An exposed isoleucine sits on the β-sheet of human NEDD8, a ubiquitin-like protein, with a leucine and a valine beside it forming a hydrophobic patch. An arginine stands at the patch's rim, and beyond it the chain ends in a flexible tail.

The target sequence: MLIKVKTLTGKEIEIDIEPTDKVERIKERVEEKEGIPPQQQRLIYSGKQMNDEKTAADYKILGGSVLHLVLALRGG

The starting binder, an antibody Fv: VH: EVQLVQSGAEVKKPGSSVKVSCKASGYTFDNYFIHWVRQAPGQGLEWIGEILPKFDLTKYNQKFKDRATLTVDKSTSTAYMELSSLRSEDTAVYYCARPDTILFPTLLGVWGQGTLVTVSS VL: DIQMTQSPSSVSASVGDRVTITCKASQSIGSYLAWYQQKPGKSPKLLIYKANNLQSGVPSRFSDSGSGTDFTLTISSLQPEDFATYFCQQDYDSPPTFGGGTKVEIK

The predicted pose of the binder on its target:
Amino acid sequence: MLIKVKTLTGKEIEIDIEPTDKVERIKERVEEKEGIPPQQQRLIYSGKQMNDEKTAADYKILGGSVLHLVLALRGG
Amino acid sequence: EVQLVQSGAEVKKPGSSVKVSCKASGYTFDNYFIHWVRQAPGQGLEWIGEILPKFDLTKYNQKFKDRATLTVDKSTSTAYMELSSLRSEDTAVYYCARPDTILFPTLLGVWGQGTLVTVSS
Amino acid sequence: DIQMTQSPSSVSASVGDRVTITCKASQSIGSYLAWYQQKPGKSPKLLIYKANNLQSGVPSRFSDSGSGTDFTLTISSLQPEDFATYFCQQDYDSPPTFGGGTKVEIK
């Protein structure tokens, strides 16, 4: 399914994911398009930061959903 | 002009709470993290945490996570830091700060004037 | 947490002197280091970030060097307005952490 990832600067990218994909895997797809390491990514959906160990289905993400990308420090 | 203006000095007793305000102006409040950093007398700087107003997205220094609460009021472009269960070692100047750019969210180019919080019996 | 150790804790120098301040990280932080200047009673001021990126309005006599764990801030010719305390900050890993500071005193 196709979803959008939007940055705070207004840039949008489109990525193809499966409902069974973990958030960690979604961040890898963002890295493939943007060159940003997953460790520097925070993904936000429905106003909440997404957990790397959860899946797209766990967050009820559907085709056409918009995720927000926020850059962060490594680790933490 | 980008500005962060903080509330005035406070004197508190041990065990109480303090809430410091930080009013932002001159930029799009929702899009920038507000960081909170403190400086005890004669000591260095210590990061308390951050909040992104757009999503109420917070992250806390583990040392403070049980006592610190960061909030925002987007309608007034104001950030708040509340610290509970105050002790004498919490006596410090408390700063709010904003990054220069969205791209480097911890490089703090804009600072409030600081708020002295004194904790004494 | 990454500990940042600054030395010396203070230095007395004359106008025109070259001043070097060091900062050591407890683990490698690449080049993710920033330097701040703080004058008495004032808020910190960002000087340099990500190795040799001077903040707007910062004089060219300020420079830094290093990568990994060992970093220096250099003031090539000390001016009266440079009397202040200087802090390093790592922005590699959360929480961001600061050095203990180096006070530069003008004789």

Every structure and binding verdict here comes from prediction, not measurement. Numbering runs sequentially along each chain, without an antibody scheme. Binder residues are labeled heavy or light, and the rest belong to NEDD8. Each design modifies the best one so far, the incumbent.

At the outset, heavy CDR-H2 covers the patch of Leu8, Ile44 and Val70, and heavy Glu50 forms a salt bridge with Arg42. Heavy CDR-H3 and light CDR-L3 meet the tail, Leu71 through Gly76.

## Design 1: CDR-H3 and CDR-L1

The changes are heavy Leu103 to Ser, heavy Thr106 to Gly and light Gly30 to Ser. Heavy Leu103 grazes Leu71, heavy Thr106 rests against Leu73, and light Gly30 has no lasting contact. Bearing these substitutions, the binder is predicted to bind slightly more strongly, and it becomes the incumbent.

Heavy Ser103 and heavy Gly106 only brush the tail, and light Ser30 stays clear. Light Tyr92 gains a backbone hydrogen bond with Gly75, while light Ser94 lets go of Leu73 and Arg74. The tail may sit a little better, but no single change can take the credit.

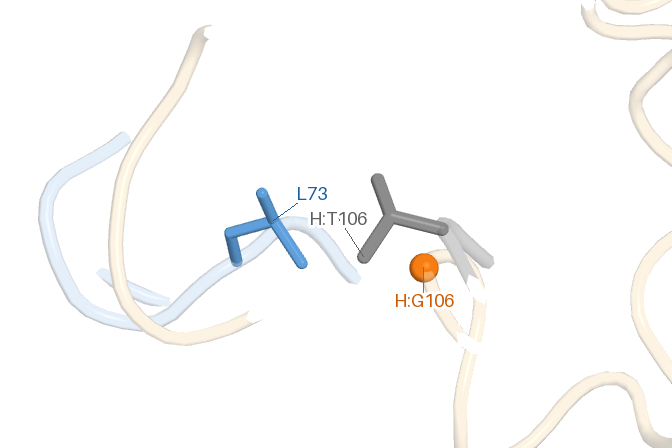
Heavy Thr106 to Gly beside Leu73, with the old side chain gray, the new one orange and the target blue. The close-ups each come from a single predicted structure, whose polar contacts are dashed; only those that persist from model to model count as bonds in the text.

## Design 2: heavy 106

Heavy Gly106 to Thr restores the original residue where glycine skims Leu73. When this is modeled, the complex is essentially unaffected, so the glycine stays.

The threonine leans on Leu73 again, while heavy Leu57 loses Ile44 and Gln49, among other shifts. The glycine alone therefore seems not to explain the earlier gain.

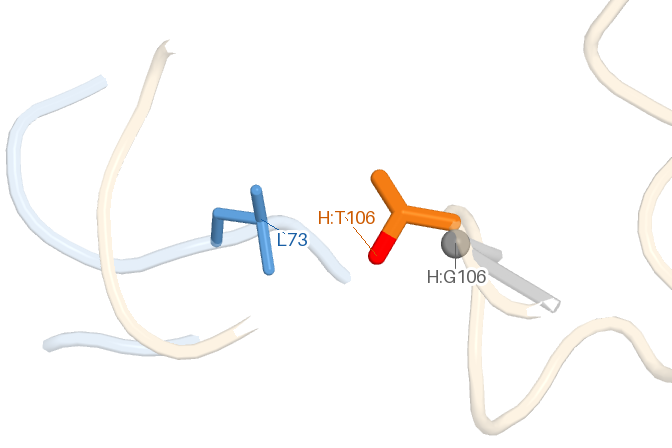
Heavy Gly106 to Thr, with NEDD8's Leu73.

## Design 3: light 96

Light Pro96 to Leu replaces a CDR-L3 ring that lies against Leu73. With this change, the modeled binder appears to bind more tightly and takes over as the incumbent.

The leucine hardly reaches Leu73. Elsewhere, heavy Ile102 picks up Thr9 and heavy Phe33 leaves Arg42. Removing proline's backbone constraint may let the loops settle differently, though the local contact does not explain the gain.

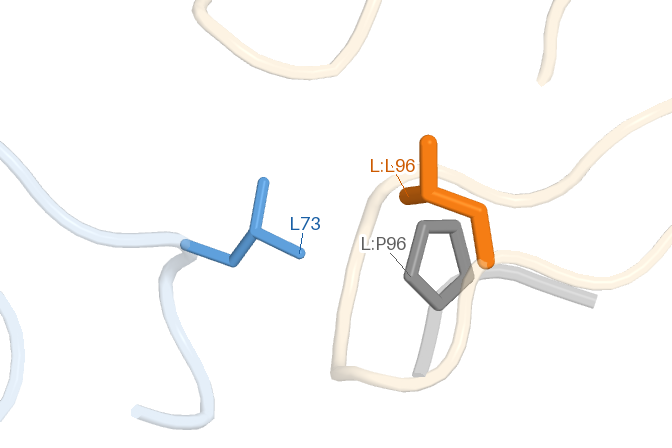
Light Pro96 to Leu, with NEDD8's Leu73.

## Design 4: light 32

Light Tyr32 to Val removes a CDR-L1 ring that rests on Arg74. The variant's predicted binding parallels the incumbent's, and the change is not kept.

Valine makes no steady contact, and light Tyr92 loses its backbone bond to Arg74. Heavy Trp47 and heavy Glu50 now meet Leu73, which may compensate.

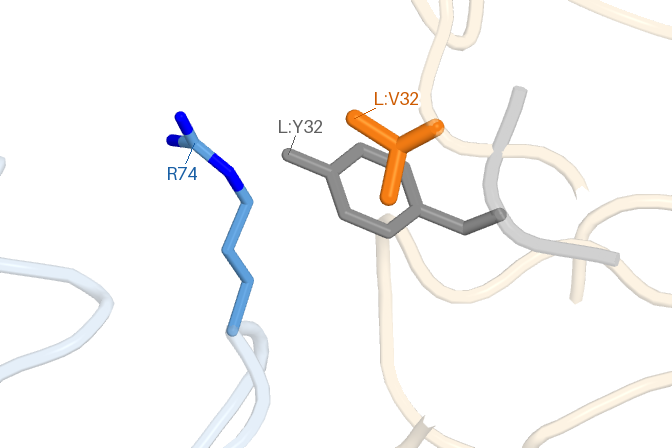
Light Tyr32 to Val, with NEDD8's Arg74.

## Design 5: heavy 102

Heavy Ile102 to Ser alters the CDR-H3 residue nestled against Leu8 and Thr9. By prediction, this variant should bind less tightly than the incumbent.

Serine keeps Leu8 but loses Thr9. A small polar group probably covers this edge of the hydrophobic patch less well, at least with its neighbors unchanged.

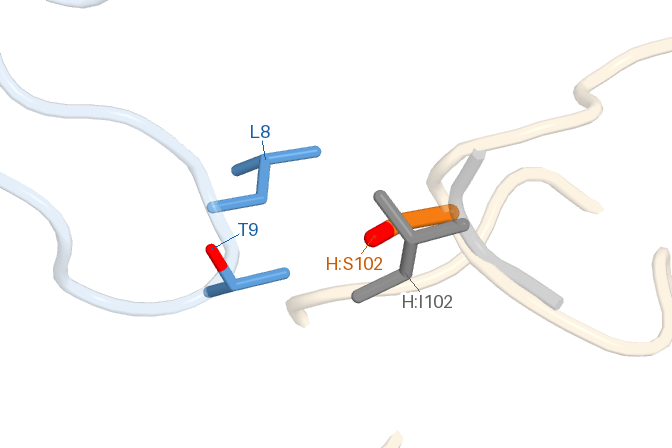
Heavy Ile102 to Ser, with NEDD8's Leu8 and Thr9.

## Design 6: heavy 55

Heavy Phe55 to Val changes the CDR-H2 residue that spans Ile44, His68 and Val70. Bearing valine, the binder is predicted to bind far less strongly.

No reliable bound arrangement emerges, so there are no new contacts to read. Valine is hydrophobic too, but is probably too short to bridge the sheet as a broad ring does.

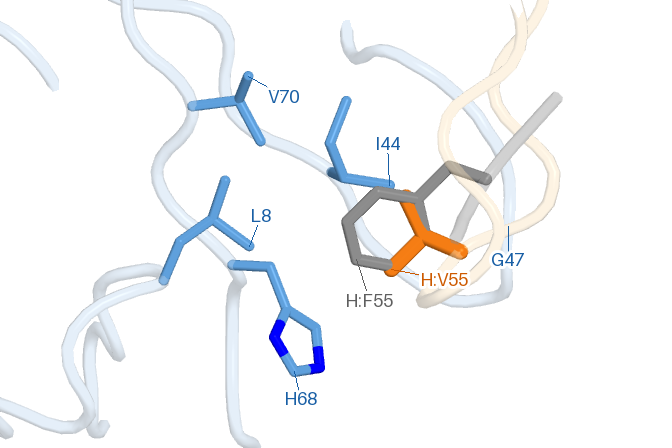
Heavy Phe55 to Val, with NEDD8's Leu8, Ile44, Gly47, His68 and Val70.

## Design 7: heavy 104

Heavy Phe104 to Tyr adds a hydroxyl to a CDR-H3 ring with no persistent target contact. When it is modeled, the complex is about as stable as before, and the incumbent stands.

Tyrosine also stays off NEDD8, so its hydroxyl presumably finds no partner there.

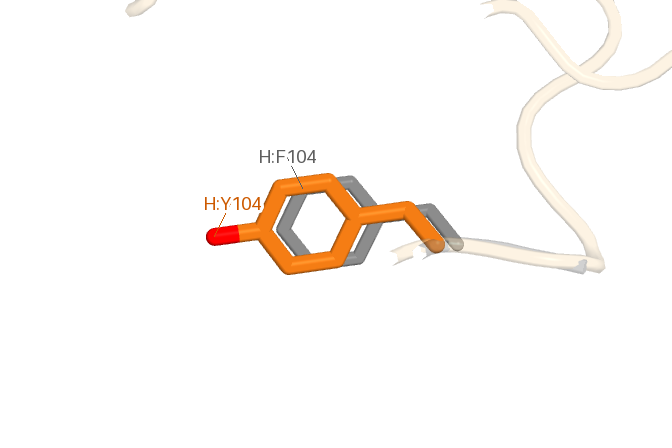
Heavy Phe104 to Tyr, with no target residue near enough to draw.

## Design 8: heavy 59

Heavy Lys59 to Tyr replaces a CDR-H2 residue that hydrogen-bonds to the Gly76 backbone and holds its positive charge near Arg42. With tyrosine, the modeled binder appears to bind less tightly.

The tyrosine lies against Arg42 and hydrogen-bonds to it and to Gln49. However, Arg42 loses its salt bridge with heavy Glu50 and its contact with heavy Leu57, and the Gly76 bond goes too. Relieving an apparent repulsion seems to cost more valuable interactions.

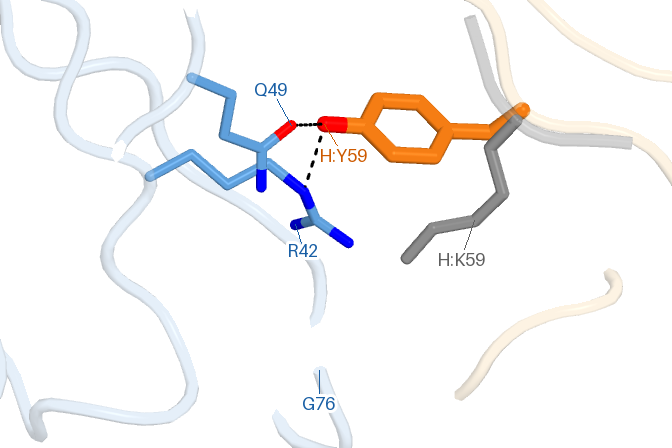
Heavy Lys59 to Tyr, with NEDD8's Arg42, Gln49 and Gly76.

## Design 9: heavy 55 again

Heavy Phe55 to Tyr puts a hydroxyl on the ring covering Ile44, His68 and Val70. The variant's computed binding matches the incumbent's, so phenylalanine remains.

Tyrosine covers the same residues and adds a hydrogen bond to His68, while heavy Ile102 slips off Thr9. Set beside the valine result, this suggests that the ring is what matters.

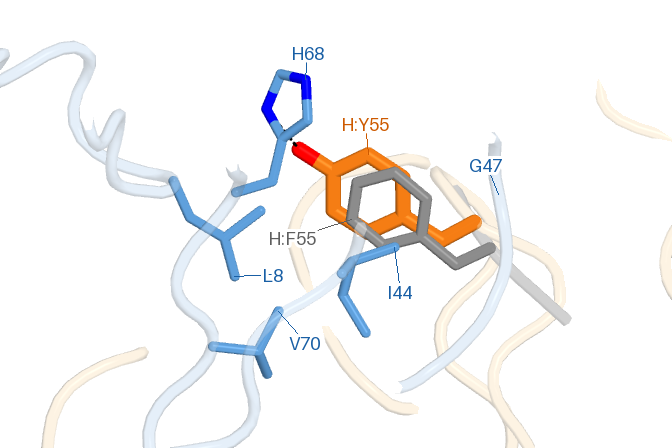
Heavy Phe55 to Tyr, with NEDD8's Leu8, Ile44, Gly47, His68 and Val70.

## Design 10: CDR-H3 and CDR-L3

This design combines heavy Ile102 to Ser, heavy Phe104 to Ser and light Asp91 to His. The isoleucine contacts Leu8 and Thr9, the phenylalanine has no steady partner, and the aspartate grazes Leu73. The variant is expected to bind about as well as the incumbent and is not adopted.

Heavy Ser102 skims Thr9 and Leu71, heavy Ser104 stays clear, and light His91 brushes Gln40 and Leu73. Since heavy Ile102 to Ser is unfavorable alone, its companions apparently offset it. New contacts from heavy Asn31, heavy Phe33 and heavy Trp47 may help, but neither companion is tested separately.

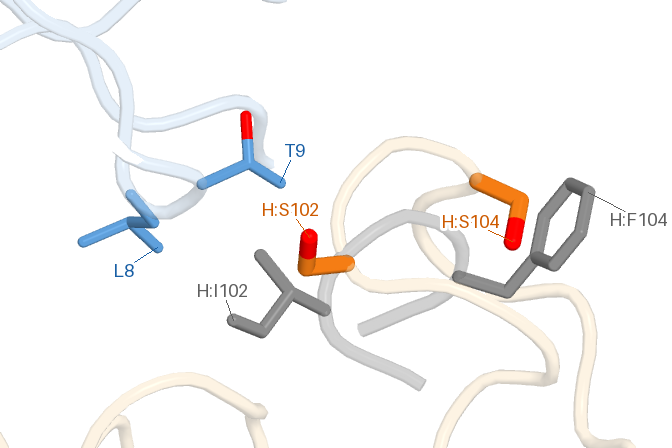
Heavy Ile102 to Ser and heavy Phe104 to Ser, with NEDD8's Leu8 and Thr9.

## Design 11: light 92

Light Tyr92 to Glu changes a residue that lies along Arg74 and bonds, backbone to backbone, with Arg74 and Gly75. When glutamate is modeled, the complex is destabilized.

The backbone bonds survive, but the packing against Arg74 disappears and no salt bridge replaces it. Heavy Ile102 also loses Leu8 and Thr9. From this position, a surface to lie against seems to serve the arginine better than an opposite charge.

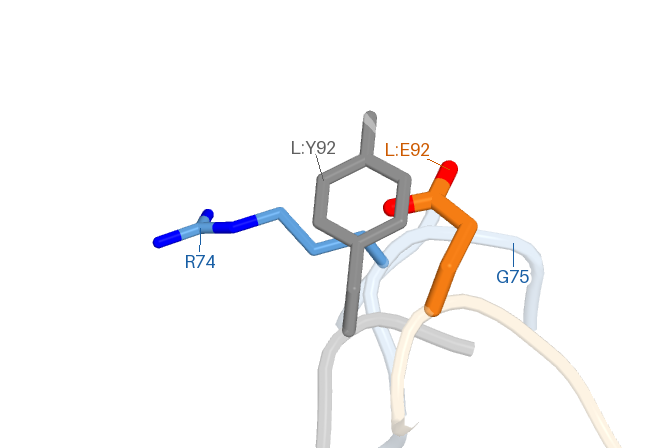
Light Tyr92 to Glu, with NEDD8's Arg74 and Gly75.

## Design 12: heavy 31

Heavy Asn31 to Arg lengthens a CDR-H1 side chain that just reaches Leu8. With arginine, the modeled binder appears to bind just as tightly, and the incumbent is retained.

Arginine hydrogen-bonds to the Leu8 backbone. Such a peripheral bond competes with water, which may be why it adds little.

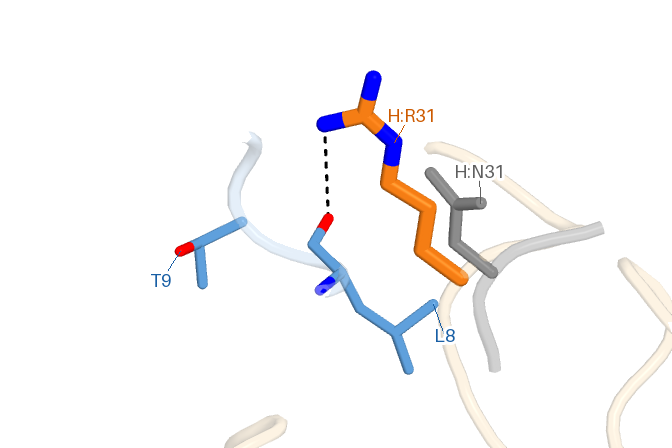
Heavy Asn31 to Arg, with NEDD8's Leu8 and Thr9.

## Design 13: heavy 57

Heavy Leu57 to Phe enlarges a CDR-H2 residue set against Arg42 and Gln49. In predicted binding, the variant underperforms the incumbent.

The ring manages only a glancing contact with Gln49, and the salt bridge between heavy Glu50 and Arg42 is lost. As with tyrosine at heavy 59, an aromatic neighbor probably disturbs the arginine's placement.

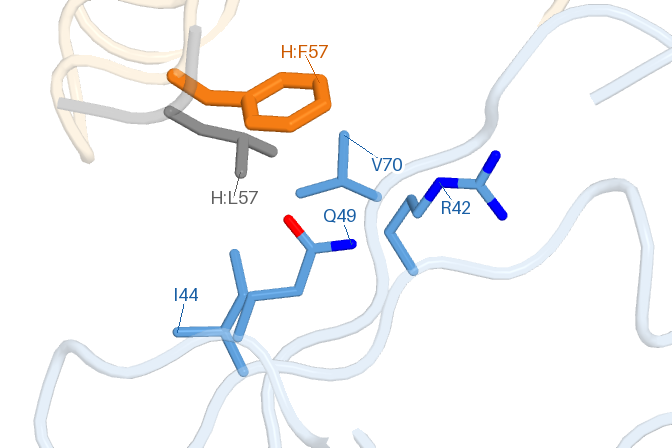
Heavy Leu57 to Phe, with NEDD8's Arg42, Ile44, Gln49 and Val70.

## Design 14: light 93

Light Asp93 to Ser swaps a CDR-L3 residue that touches Gly75. By prediction, the variant should bind more tightly than the incumbent, and it is carried forward.

Serine keeps the Gly75 contact, and neighboring light Ser94 gains a backbone hydrogen bond with Gly76. Removing a negative charge near NEDD8's terminal carboxylate may let the tip of the tail lie closer to the loop.

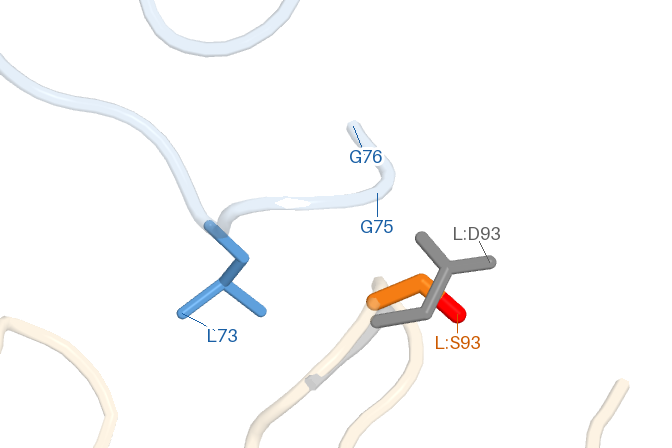
Light Asp93 to Ser, with NEDD8's Leu73, Gly75 and Gly76.

## Design 15: CDR-H2 and CDR-L3

Here heavy Glu50 to Asp joins heavy Leu52 to Ile and light Tyr92 to Leu. The glutamate pairs with Arg42, the leucine contacts Leu8 and Val70, and the tyrosine holds Arg74 and Gly75. Bearing these substitutions, the binder is predicted to bind less strongly.

Heavy Asp50 loses the salt bridge, probably for lack of reach. Heavy Ile52 keeps only Leu8, and light Leu92 still lies against the tail but drops the backbone bond to Arg74. Each change gives something up, so the blame cannot be assigned.

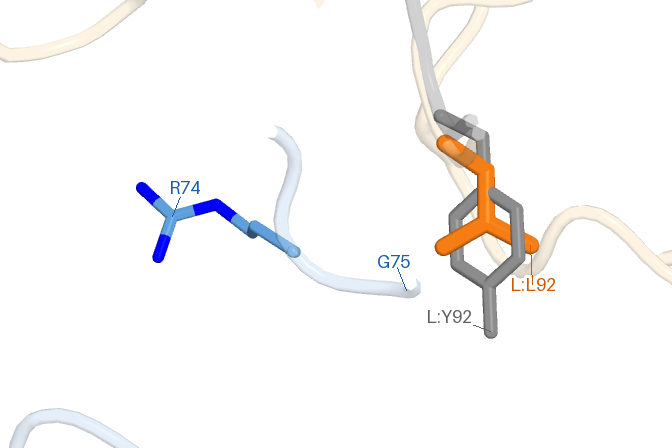
Light Tyr92 to Leu, with NEDD8's Arg74 and Gly75.

## Design 16: CDR-H3, CDR-L1 and CDR-L2

Heavy Thr101 to Ser, light Ser31 to Asn and light Gln55 to Glu all replace residues without lasting target contacts. When they are modeled, the complex is essentially unaffected, and none is kept.

The new residues also stay off NEDD8, which likely explains the tie.

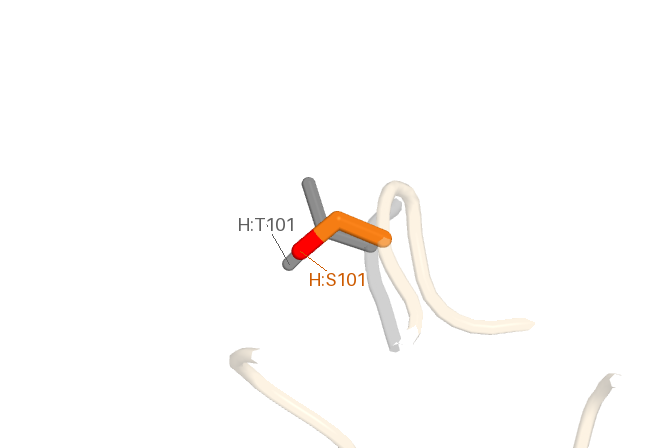
Heavy Thr101 to Ser, with no target residue near enough to draw.

## Design 17: heavy 104 again

Heavy Phe104 to Arg puts a charge in place of a ring that has no steady hold on NEDD8. With arginine, the modeled binder appears to bind about as tightly, leaving the incumbent in place.

Arginine finds no stable target partner either. Like the tyrosine variant, it points to a tolerant position.

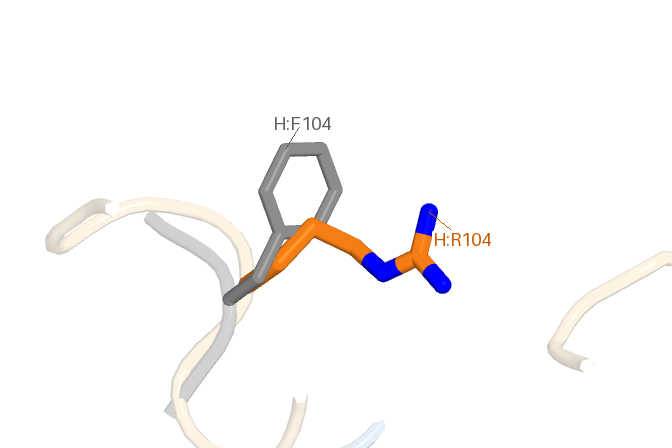
Heavy Phe104 to Arg, with no target residue near enough to draw.

## Design 18: heavy 106 again

Heavy Gly106 to Ile adds a branched side chain where glycine grazes Leu73. The variant's predicted binding falls short of the incumbent's.

Isoleucine still hardly meets Leu73, while heavy Phe104 now lies against Leu71, Ala72 and Leu73. Given that threonine is tolerated in an earlier incumbent, the larger isoleucine may push CDR-H3 into a less favorable shape despite the added contacts.

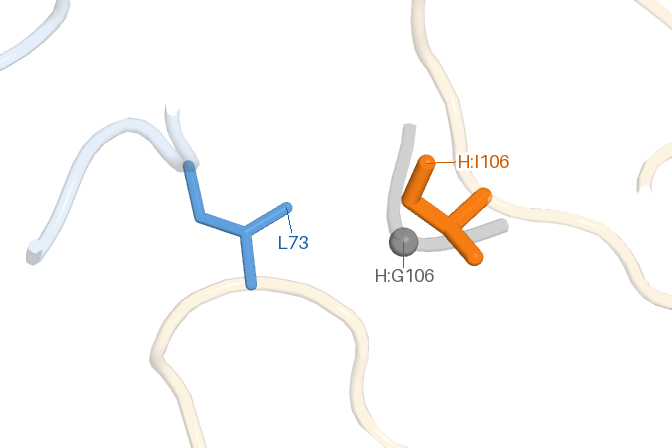
Heavy Gly106 to Ile, with NEDD8's Leu73.

## What NEDD8 wants

The best overall is design 14: VH: EVQLVQSGAEVKKPGSSVKVSCKASGYTFDNYFIHWVRQAPGQGLEWIGEILPKFDLTKYNQKFKDRATLTVDKSTSTAYMELSSLRSEDTAVYYCARPDTISFPGLLGVWGQGTLVTVSS VL: DIQMTQSPSSVSASVGDRVTITCKASQSISSYLAWYQQKPGKSPKLLIYKANNLQSGVPSRFSDSGSGTDFTLTISSLQPEDFATYFCQQDYSSPLTFGGGTKVEIK

It carries heavy Leu103 to Ser, heavy Thr106 to Gly, light Gly30 to Ser, light Pro96 to Leu and light Asp93 to Ser. Its predicted binding is far better than the starting binder's, with moderate confidence in the modeled interface.

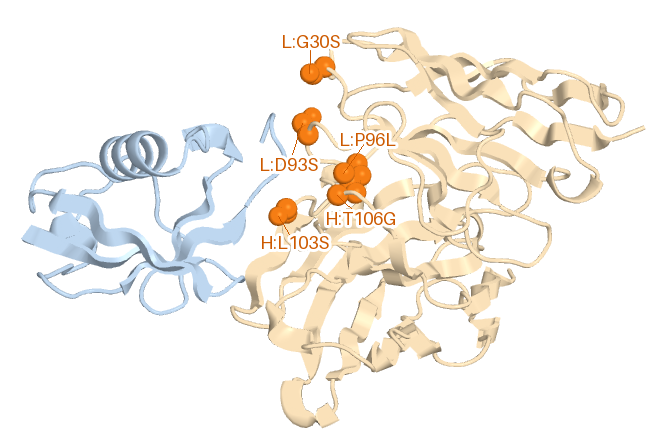
The final complex, with NEDD8 pale blue, the binder pale orange and side chains that differ from the start as orange spheres.

Over the hydrophobic patch, the predictions favor an aromatic ring at heavy 55, either Phe or Tyr, spanning Ile44, His68 and Val70. They prefer Ile to Ser at heavy 102, beside Leu8 and Thr9, although other changes can compensate. Heavy Phe33 and heavy Leu52 complete the cover, but neither is tested alone.

Around Arg42, they favor heavy Glu50 flanked by heavy Leu57 and heavy Lys59. Every design seen to lose that salt bridge is predicted to bind more weakly. Along the tail, they favor backbone pairing with CDR-L3, with Tyr at light 92 against Arg74, a small neutral Ser at light 93, and Leu over Pro at light 96.

The predictions argue against a short side chain at heavy 55, aromatic rings at heavy 57 or 59, a residue as bulky as Ile at heavy 106, and acidic residues at light 92 or 93.